Biochemist: The target is a DUF4178 domain-containing protein from Flavobacteriaceae.

Target sequence: MGFFDLFKNNKEKEEKHYDPTNIKITDLEKGYLLDYDLETWTVTKMSEYDWGNNFFTREFTIESKGKKRFLHIEDDDELIITLSEELKYRKLGTTVTTYIENNGKPPKEISYQDITYYLDEEASGYYRNVEAENWEELISFDYLNEDENKCLTIEQWDENDFEASVGKTLKTFEISNILPSYNE

Starting minibinder: MELSENSKFDKDRLAPSSYPPESRAKLRAQVLEIPRRNQKIRQALKANGILYSEYRKNRDKYAPLARAALAQ

Here is the predicted structure of the unmutated complex.
């Protein structure tokens, strides 16, 4: 495009629309603060997923008053923000865990706390806490409820190593007042 | 026992996991295969001018296209 050719020297300054006083959720880093659900949360961890085919997502651990949540950011052809919390694997129930043991993968439907979650996507790749030296392989099984505003995820790290989470999709406006760390 | 104490939720998976080679081989085959299948679908969507977000919101509508892509 000829218009963007005029800004070749400003391509690194694509951030010229980057406003340090207006930090976007895609710019989060460990130590930042953000407001959600009438509380201020601290970003305590940043992790990356490499899903193959040059597709990367980021996940941030946020903490407030002893509560811990995981904020997953997928920036593809649209921005998808998911806020989740750990679901201990055994809490999925023996119907699900026995199915996994017998079949080597989760079922297409999971009932949890009176919500039916339907398998929406399988993905696999590599995970890394950005402070770790090595990437770790995983398979992710992503479920959505009927209205597609709630999610359940099962991550398989090895033949018999499963972790789960439950969460919901957020609108961008639900995360606000993003600030860098004060104690830098 | 080679029980891994790594967890994304607890110890943040900072140390490398230690799993038996046989279980790693099974997992790795799936880890390699799933992106190949997903790429076939993404390529078919792109060839038909369909955004992935549109596919995600309308899976039933595009299921025949996805099945055809995976049959390649």
């Amino acid at each position: 495009m000829g218009f963007f050719d005029l800004f070749k020297n400003n391509k690194e300054k694509e951030e010229k629309h980057y406003d340090p006083t207006n930090i976007k959720i895609t710019d989060l880093e460990k130590g930042y603060l953000l407001d959600y659900d009438l509380e201020t949360w601290t970003v305590t961890k940043m992790s990356e997923y490499d899903w193959g085919n040059n597709f990367f997502t980021r996940e941030f651990t946020i903490e407030s008053k002893g509560k811990k949540r995981f904020l997953h950011i997928e920036d593809d052809d649209e921005l998808i923000i998911t806020l989740s919390e750990e679901l201990k694997y055994r809490k999925l129930g023996t119907t699900v865990t026995t199915y996994i043991e017998n079949n080597g993968k989760p079922p297409k439907e999971i009932s949890y706390q009176d919500i039916t979650y339907y398998l929406d996507e399988e993905a696999s790749g590599y995970y890394r806490n950005v402070e770790a030296e090595n990437w770790e392989e995983l398979i992710s099984f992503d479920y959505l409820n009927e209205d597609e505003n709630k999610c359940l995820t099962i991550e398989q790290w090895d033949e018999n190593d499963f972790e789960a989470s439950v969460g919901k999709t957020l609108k961008t406006f639900e995360i606000s007042n993003i600030l860098p760390s004060y104690n830098e | 026992m080679e029980l891994s104490e790594n967890s994304k939720f607890d110890k943040d998976r900072l140390a490398p996991s230690s799993y038996p080679p046989e279980s790693r081989a099974k997992l790795r085959a799936q880890v390699l295969e799933i992106p190949r299948r997903n790429q076939k679908i993404r390529q078919a969507l792109k060839a038909n001018g369909i955004l992935y977000s549109e596919y995600r919101k309308n899976r039933d509508k595009y299921a025949p296209l996805a099945r055809a892509a995976l049959a390649q």

Structural biologist: All structures and changes in binding discussed here are computed predictions, with no measurement to confirm them.

Biochemist: The first round is P35L, in the binder's first helix. How does it do?

Structural biologist: It is superior by the score and becomes the working design. Proline rests against the target's S124. Leucine keeps that contact, reaches the target's Y126 and hydrogen bonds to S124 through its backbone. The gain may come from covering more of this strand with a nonpolar side chain, and from restoring the backbone NH that proline denies a helix.

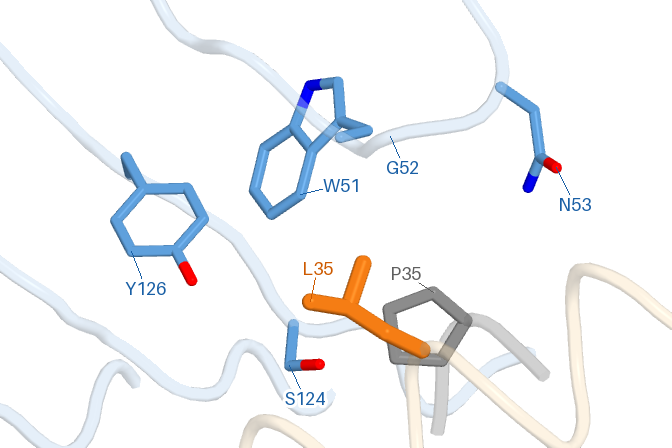
P35L, with the old side chain in gray, the new one in orange and target residues W51, G52, N53, S124 and Y126 in blue. The close-ups each come from a single predicted structure, whose polar contacts are dashed; the text goes by what most predictions agree on, which may be fewer bonds.

Biochemist: What about Y52R, in the second helix?

Structural biologist: The score is about level, so tyrosine stays. Its hydrogen bonds with the target's D77 and E121 give way to an arginine that lies against the target's F55 and forms a salt bridge with D76. A positive charge suits this acidic patch, but apparently only makes up for what is lost.

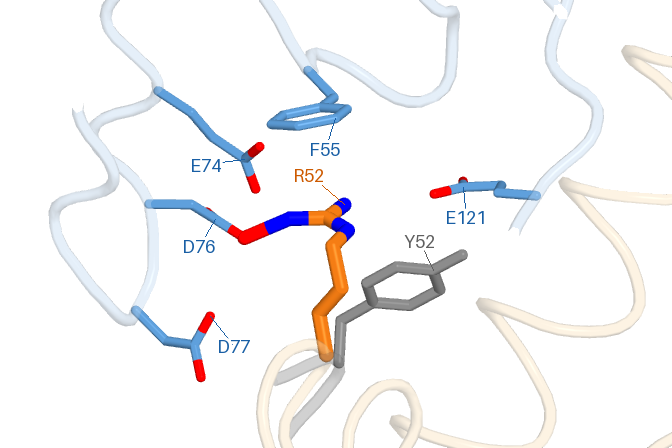
Y52R near target residues F55, D76, D77 and E121.

Biochemist: Next, R28E and R37E reverse two charges on the first helix.

Structural biologist: Together they make little difference to the score, and neither is kept. The binder's R28 forms a salt bridge with the target's E137, whereas glutamate stays against E137 despite the like charge. Binder position 37 loses only a glancing contact with the target's E122. A salt bridge appears between the binder's R24 and that same E137, which may compensate.

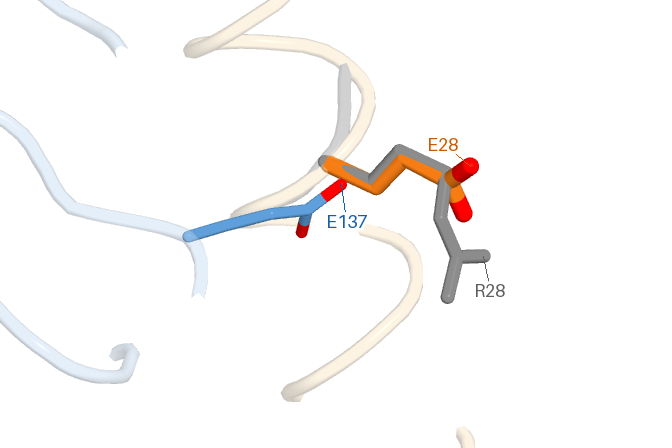
R28E beside the target's E137.

Biochemist: How does R42W fare, further along that helix?

Structural biologist: It roughly ties with the working design and is set aside. Tryptophan sits against the target's N53 and F55, as arginine does, but cannot keep the salt bridge to D76. That suggests this charge pair is dispensable.

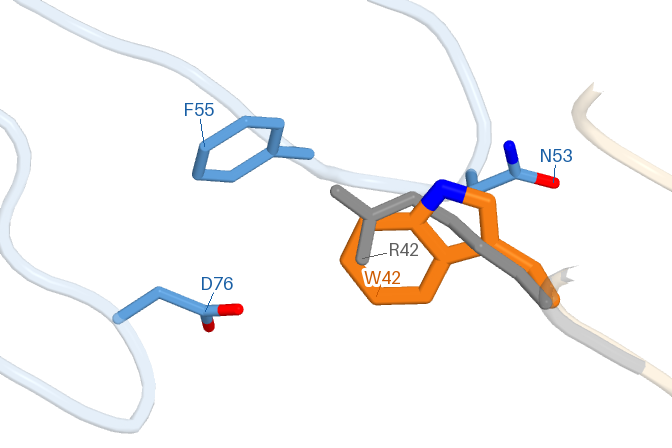
R42W with target residues N53, F55 and D76.

Biochemist: And K11Q, in the long loop before the first helix?

Structural biologist: The score hardly moves, so lysine remains. It only brushes the target's K45, and glutamine finds no lasting partner, as fits a position on the fringe of the interface.

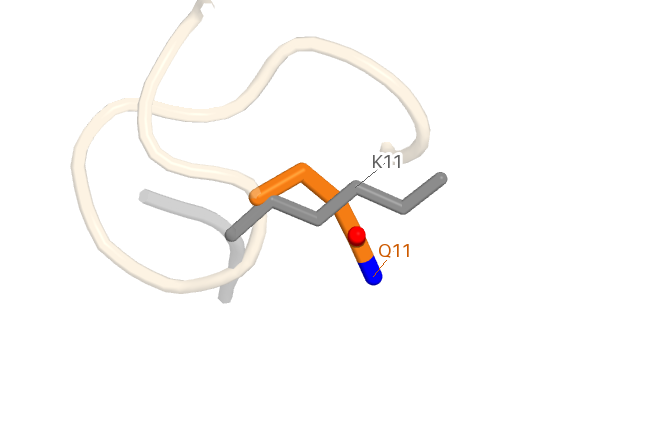
K11Q, with no target residue near enough to be drawn.

Biochemist: This round pairs S23A with L35F, both in the first helix. What happens?

Structural biologist: The pair is far inferior by the score and is dropped. Alanine lacks the hydroxyl with which the binder's S23 can hydrogen bond to the target's D158 and E159, and both bonds go. Phenylalanine keeps the backbone bond to the target's S124, but leans on G52 in place of leucine's fit against S124 and Y126. Either loss could be responsible, since the swaps come together.

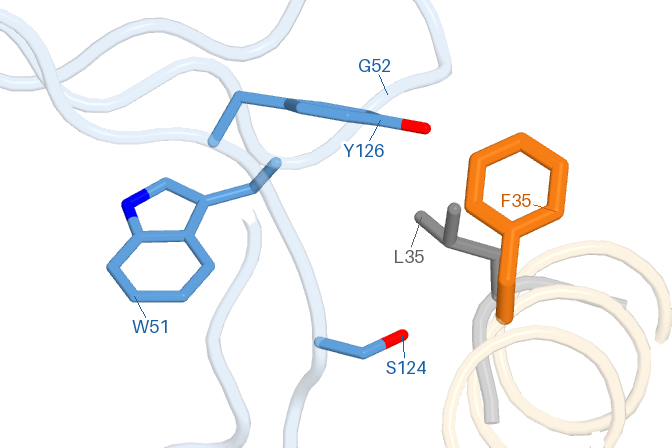
L35F among target residues W51, G52, S124 and Y126.

Biochemist: Back in the long loop, what does K8H do?

Structural biologist: By the score it is much the same, and lysine is retained. The binder's K8 forms salt bridges with the target's E59 and E155. Histidine gives those up but keeps the contacts with the target's K45, Y49 and Y127, hydrogen bonds to E155 and E163, and touches W157. A polar ring seems able to stand in for the charge.

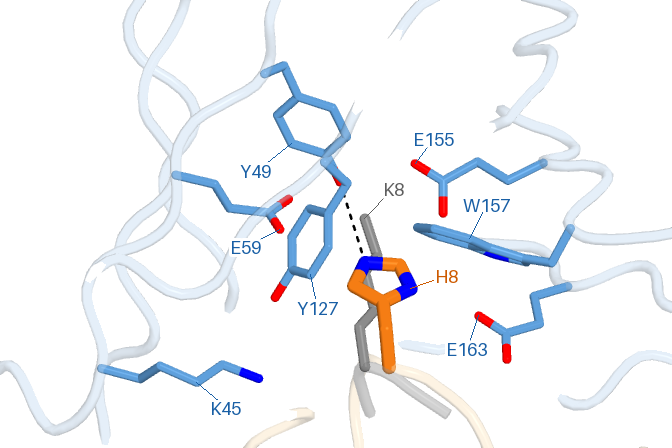
K8H surrounded by target residues including Y49, E59, E155, W157 and E163.

Biochemist: What comes of R28N, alone in the first helix?

Structural biologist: That swap is inferior by the score, so arginine stays. Its salt bridge and close fit with the target's E137 are replaced by a backbone hydrogen bond. The whole binder shifts, and its S7 and K8 lose hydrogen bonds. Lost charge is an unlikely explanation on its own, because glutamate is tolerated here alongside R37E. Perhaps asparagine is too short to lie along E137 as both longer side chains do.

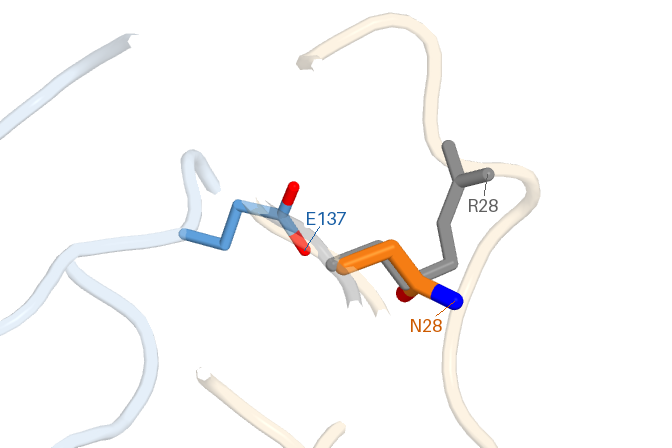
R28N next to the target's E137.

Biochemist: Now two neighbors in the long loop change together, R13V and L14T.

Structural biologist: The result is comparable by the score, and neither carries forward. Valine gives up arginine's salt bridge to the target's E136 and its contacts with Y127 and W157. Threonine loses leucine's hold on the target's N129, E131 and A132. The binder's R24 gains bonds to the target's W157 and D158, but the contacts don't fully explain why so much loss costs so little.

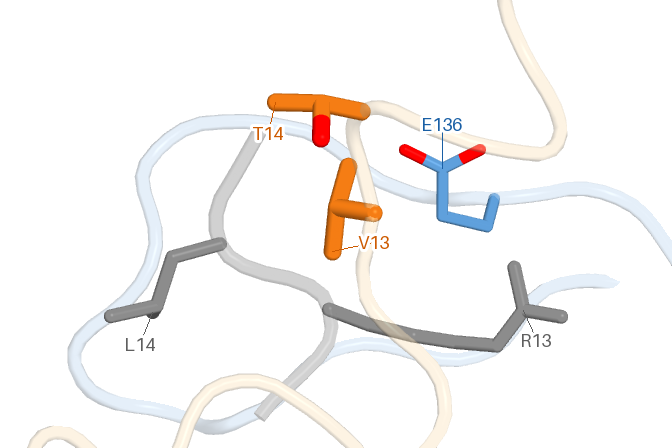
R13V and L14T near the target's E136, with the old binder laid onto the new pose.

Biochemist: How about L14Q in that loop, with R42E in the first helix?

Structural biologist: They leave the score essentially unchanged, and the working design stands. Glutamine leaves leucine's patch and just grazes the target's D161. Glutamate hydrogen bonds to the target's N53, giving up arginine's contacts with F55 and D76. Both binder positions again look permissive.

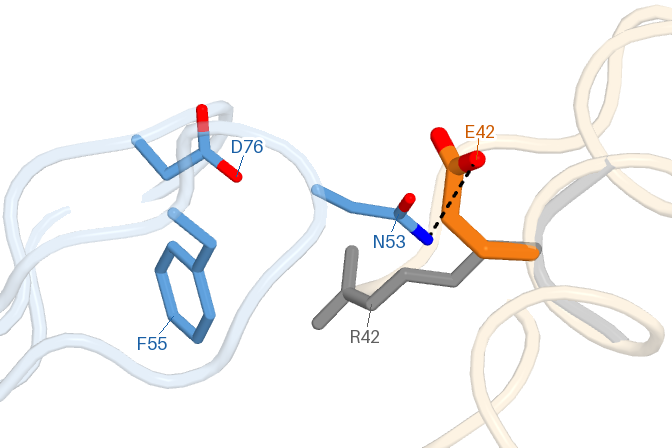
R42E with target residues N53, F55 and D76.

Biochemist: Then come Q30R and R37G, both in the first helix. How do they compare?

Structural biologist: By the score this pair is superior, and both swaps join P35L in the working design. Like glutamine, the binder's R30 lies against the target's I139, but it also hydrogen bonds to Q156 and the backbone of G104. Glycine removes an arginine that scarcely meets the target. The long loop rearranges too, bringing the binder's S4 and N6 into contact while its S7 and K8 lose some partners. The longer reach of R30 is a plausible cause, though neither swap is tested alone.

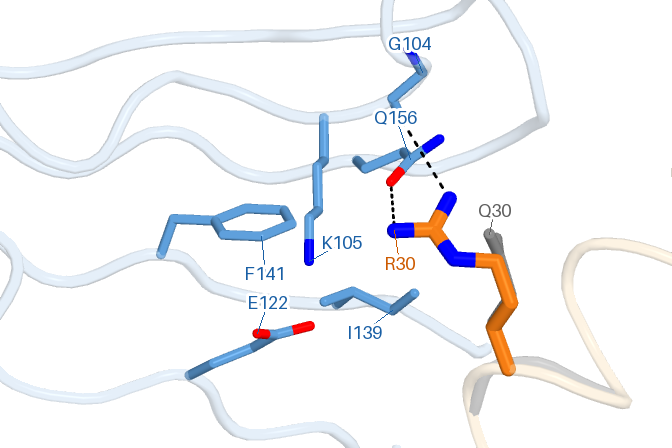
Q30R among target residues including G104, I139 and Q156.

Biochemist: What follows from L27G in the first helix, with L51F in the loop after it?

Structural biologist: This design is inferior by a wide margin in the score and is discarded. The binder's L27 nestles among the target's E137, I139, Q156, W157 and D158, while glycine keeps only a faint touch on E137. Phenylalanine makes fuller contact with the target's D77 than leucine does. I suspect the emptied site, along with glycine's tendency to loosen a helix, but L51F may share the blame.

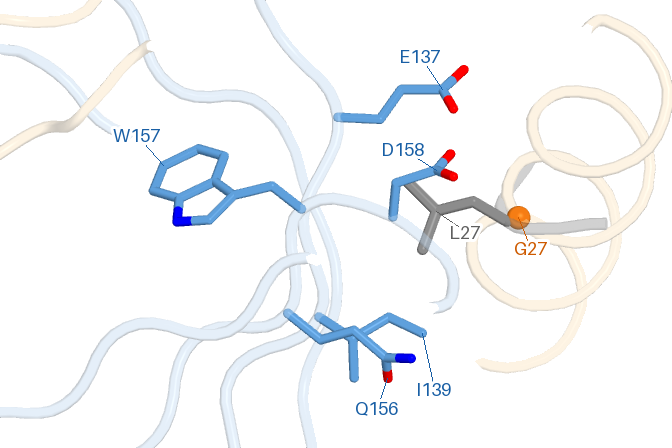
L27G with target residues E137, I139, Q156, W157 and D158.

Biochemist: And R56S, in the second helix?

Structural biologist: There is no real change in the score, and the swap is not taken up. Serine loses arginine's salt bridge to the target's E74 and only skims D120, so that bridge appears to add little to predicted binding.

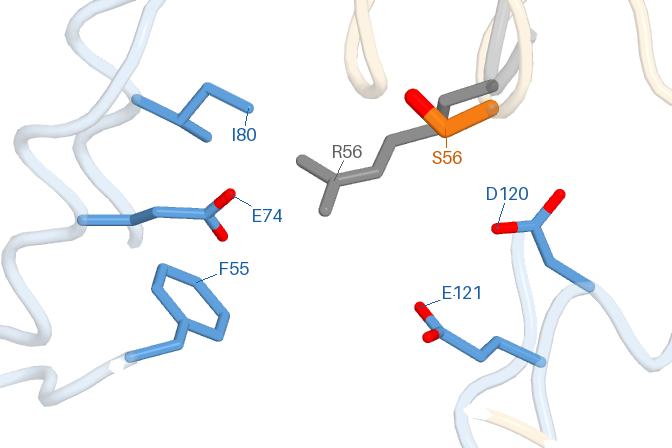
R56S near target residues including E74, D120 and E121.

Biochemist: Y52R returns in the second helix, now with G37A in the first. What is the verdict?

Structural biologist: It is on a par with the working design, which stays as it is. Neither glycine nor alanine at binder position 37 has a steady partner. The binder's R52 again trades the target's D77 and E121 for F55 and D76, seemingly an even exchange.

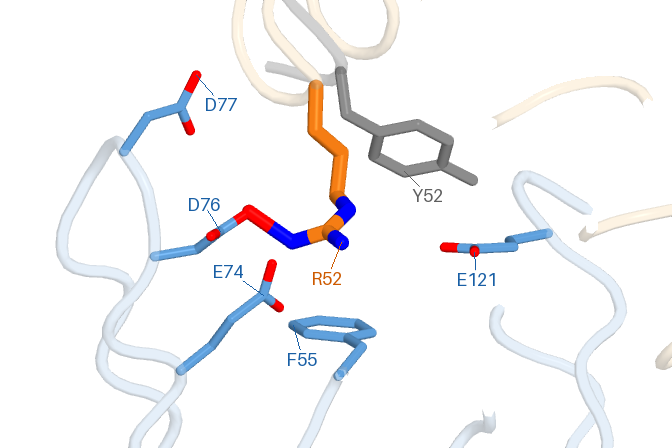
Y52R beside target residues F55, E74, D76, D77 and E121.

Biochemist: What about L27F and G37E, both on the first helix?

Structural biologist: They come out inferior by the score, and neither is adopted. Phenylalanine keeps all of leucine's partners and adds the target's L138 and E159, while glutamate makes no stable contact. Those contacts alone don't explain the decline. The ring may fit awkwardly, or the extra negative charge may be unwelcome near an acidic target, although glutamate at binder position 37 is tolerated in the round with R28E.

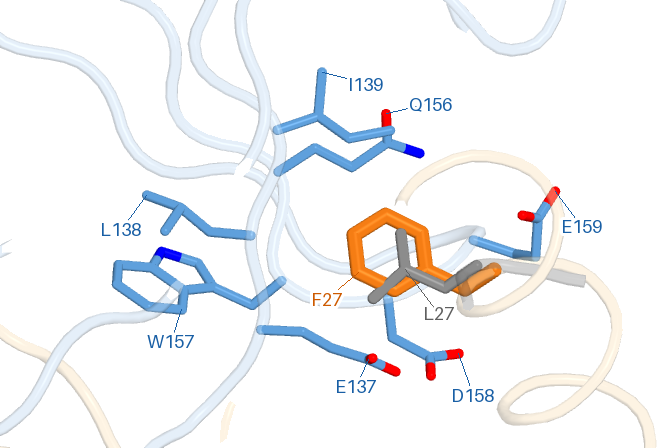
L27F among target residues E137 to I139 and Q156 to E159.

Biochemist: How does P16H in the long loop do, combined with R56F in the second helix?

Structural biologist: The score puts it as far inferior, so both swaps are left out. Proline rests on the target's E136, and histidine touches and hydrogen bonds to both E136 and W157. Phenylalanine abandons the salt bridge with the target's E74 and lies against E121. Serine loses that bridge harmlessly, so likelier causes are a loop deprived of proline's stiffness or a greasy ring among acidic side chains. This round cannot separate them.

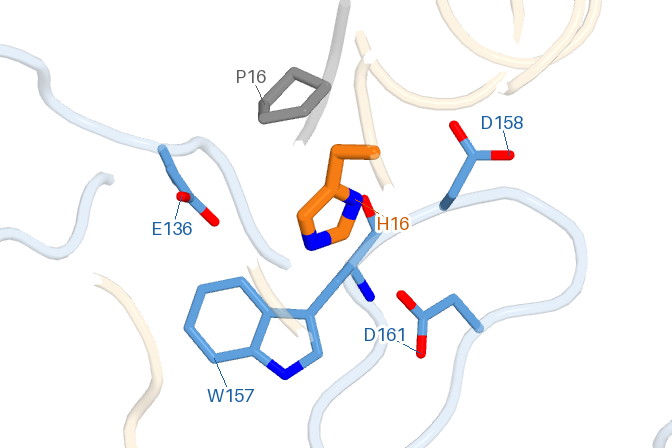
P16H with target residues E136, W157, D158 and D161.

Biochemist: Which design is best overall?

Structural biologist: The one carrying P35L, Q30R and R37G. It is far superior to the start by the score, and its interface is predicted with confidence.

Its sequence: MELSENSKFDKDRLAPSSYPPESRAKLRARVLEILRGNQKIRQALKANGILYSEYRKNRDKYAPLARAALAQ

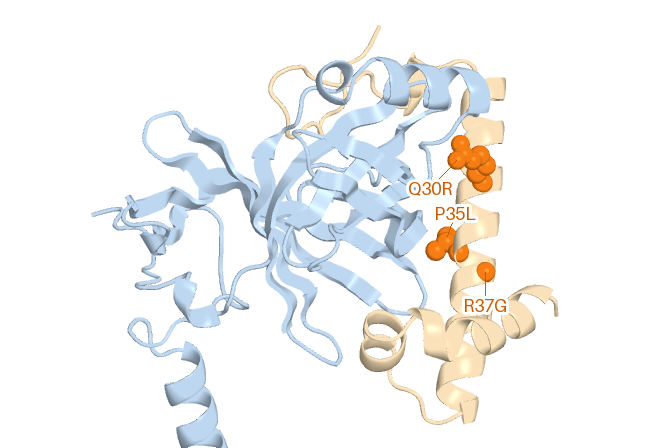
The final complex, with the target in pale blue, the binder in pale orange and the side chains that differ from the start as orange spheres.

Biochemist: So what does this target want from a binder?

Structural biologist: The predictions favor a helix with an aliphatic face, here the binder's L27, V31, I34 and L35, laid across the target's strands around S124, Y126, E137 and I139. Leucine at 35 has the most direct support. Around that face, they favor hydrogen bond donors and positive charges suited to an acidic surface: the binder's S23, R24, K26, R30 and a long side chain at 28. The binder's K8 and F9 hold one flank, and S53, K57 and R59 the other, though of these only K8 is varied.

Binder positions 8, 11, 13, 14, 42 and 52 tolerate the swaps tried, and 37 seems to need no target contact. The predictions argue against asparagine at 28. With less certainty, because the swaps come in pairs, they also disfavor glycine or phenylalanine at 27, alanine at 23, histidine at 16, and phenylalanine at 35, 51 or 56. Overall, they appear to reward a well-fitting first helix more than any single salt bridge tested.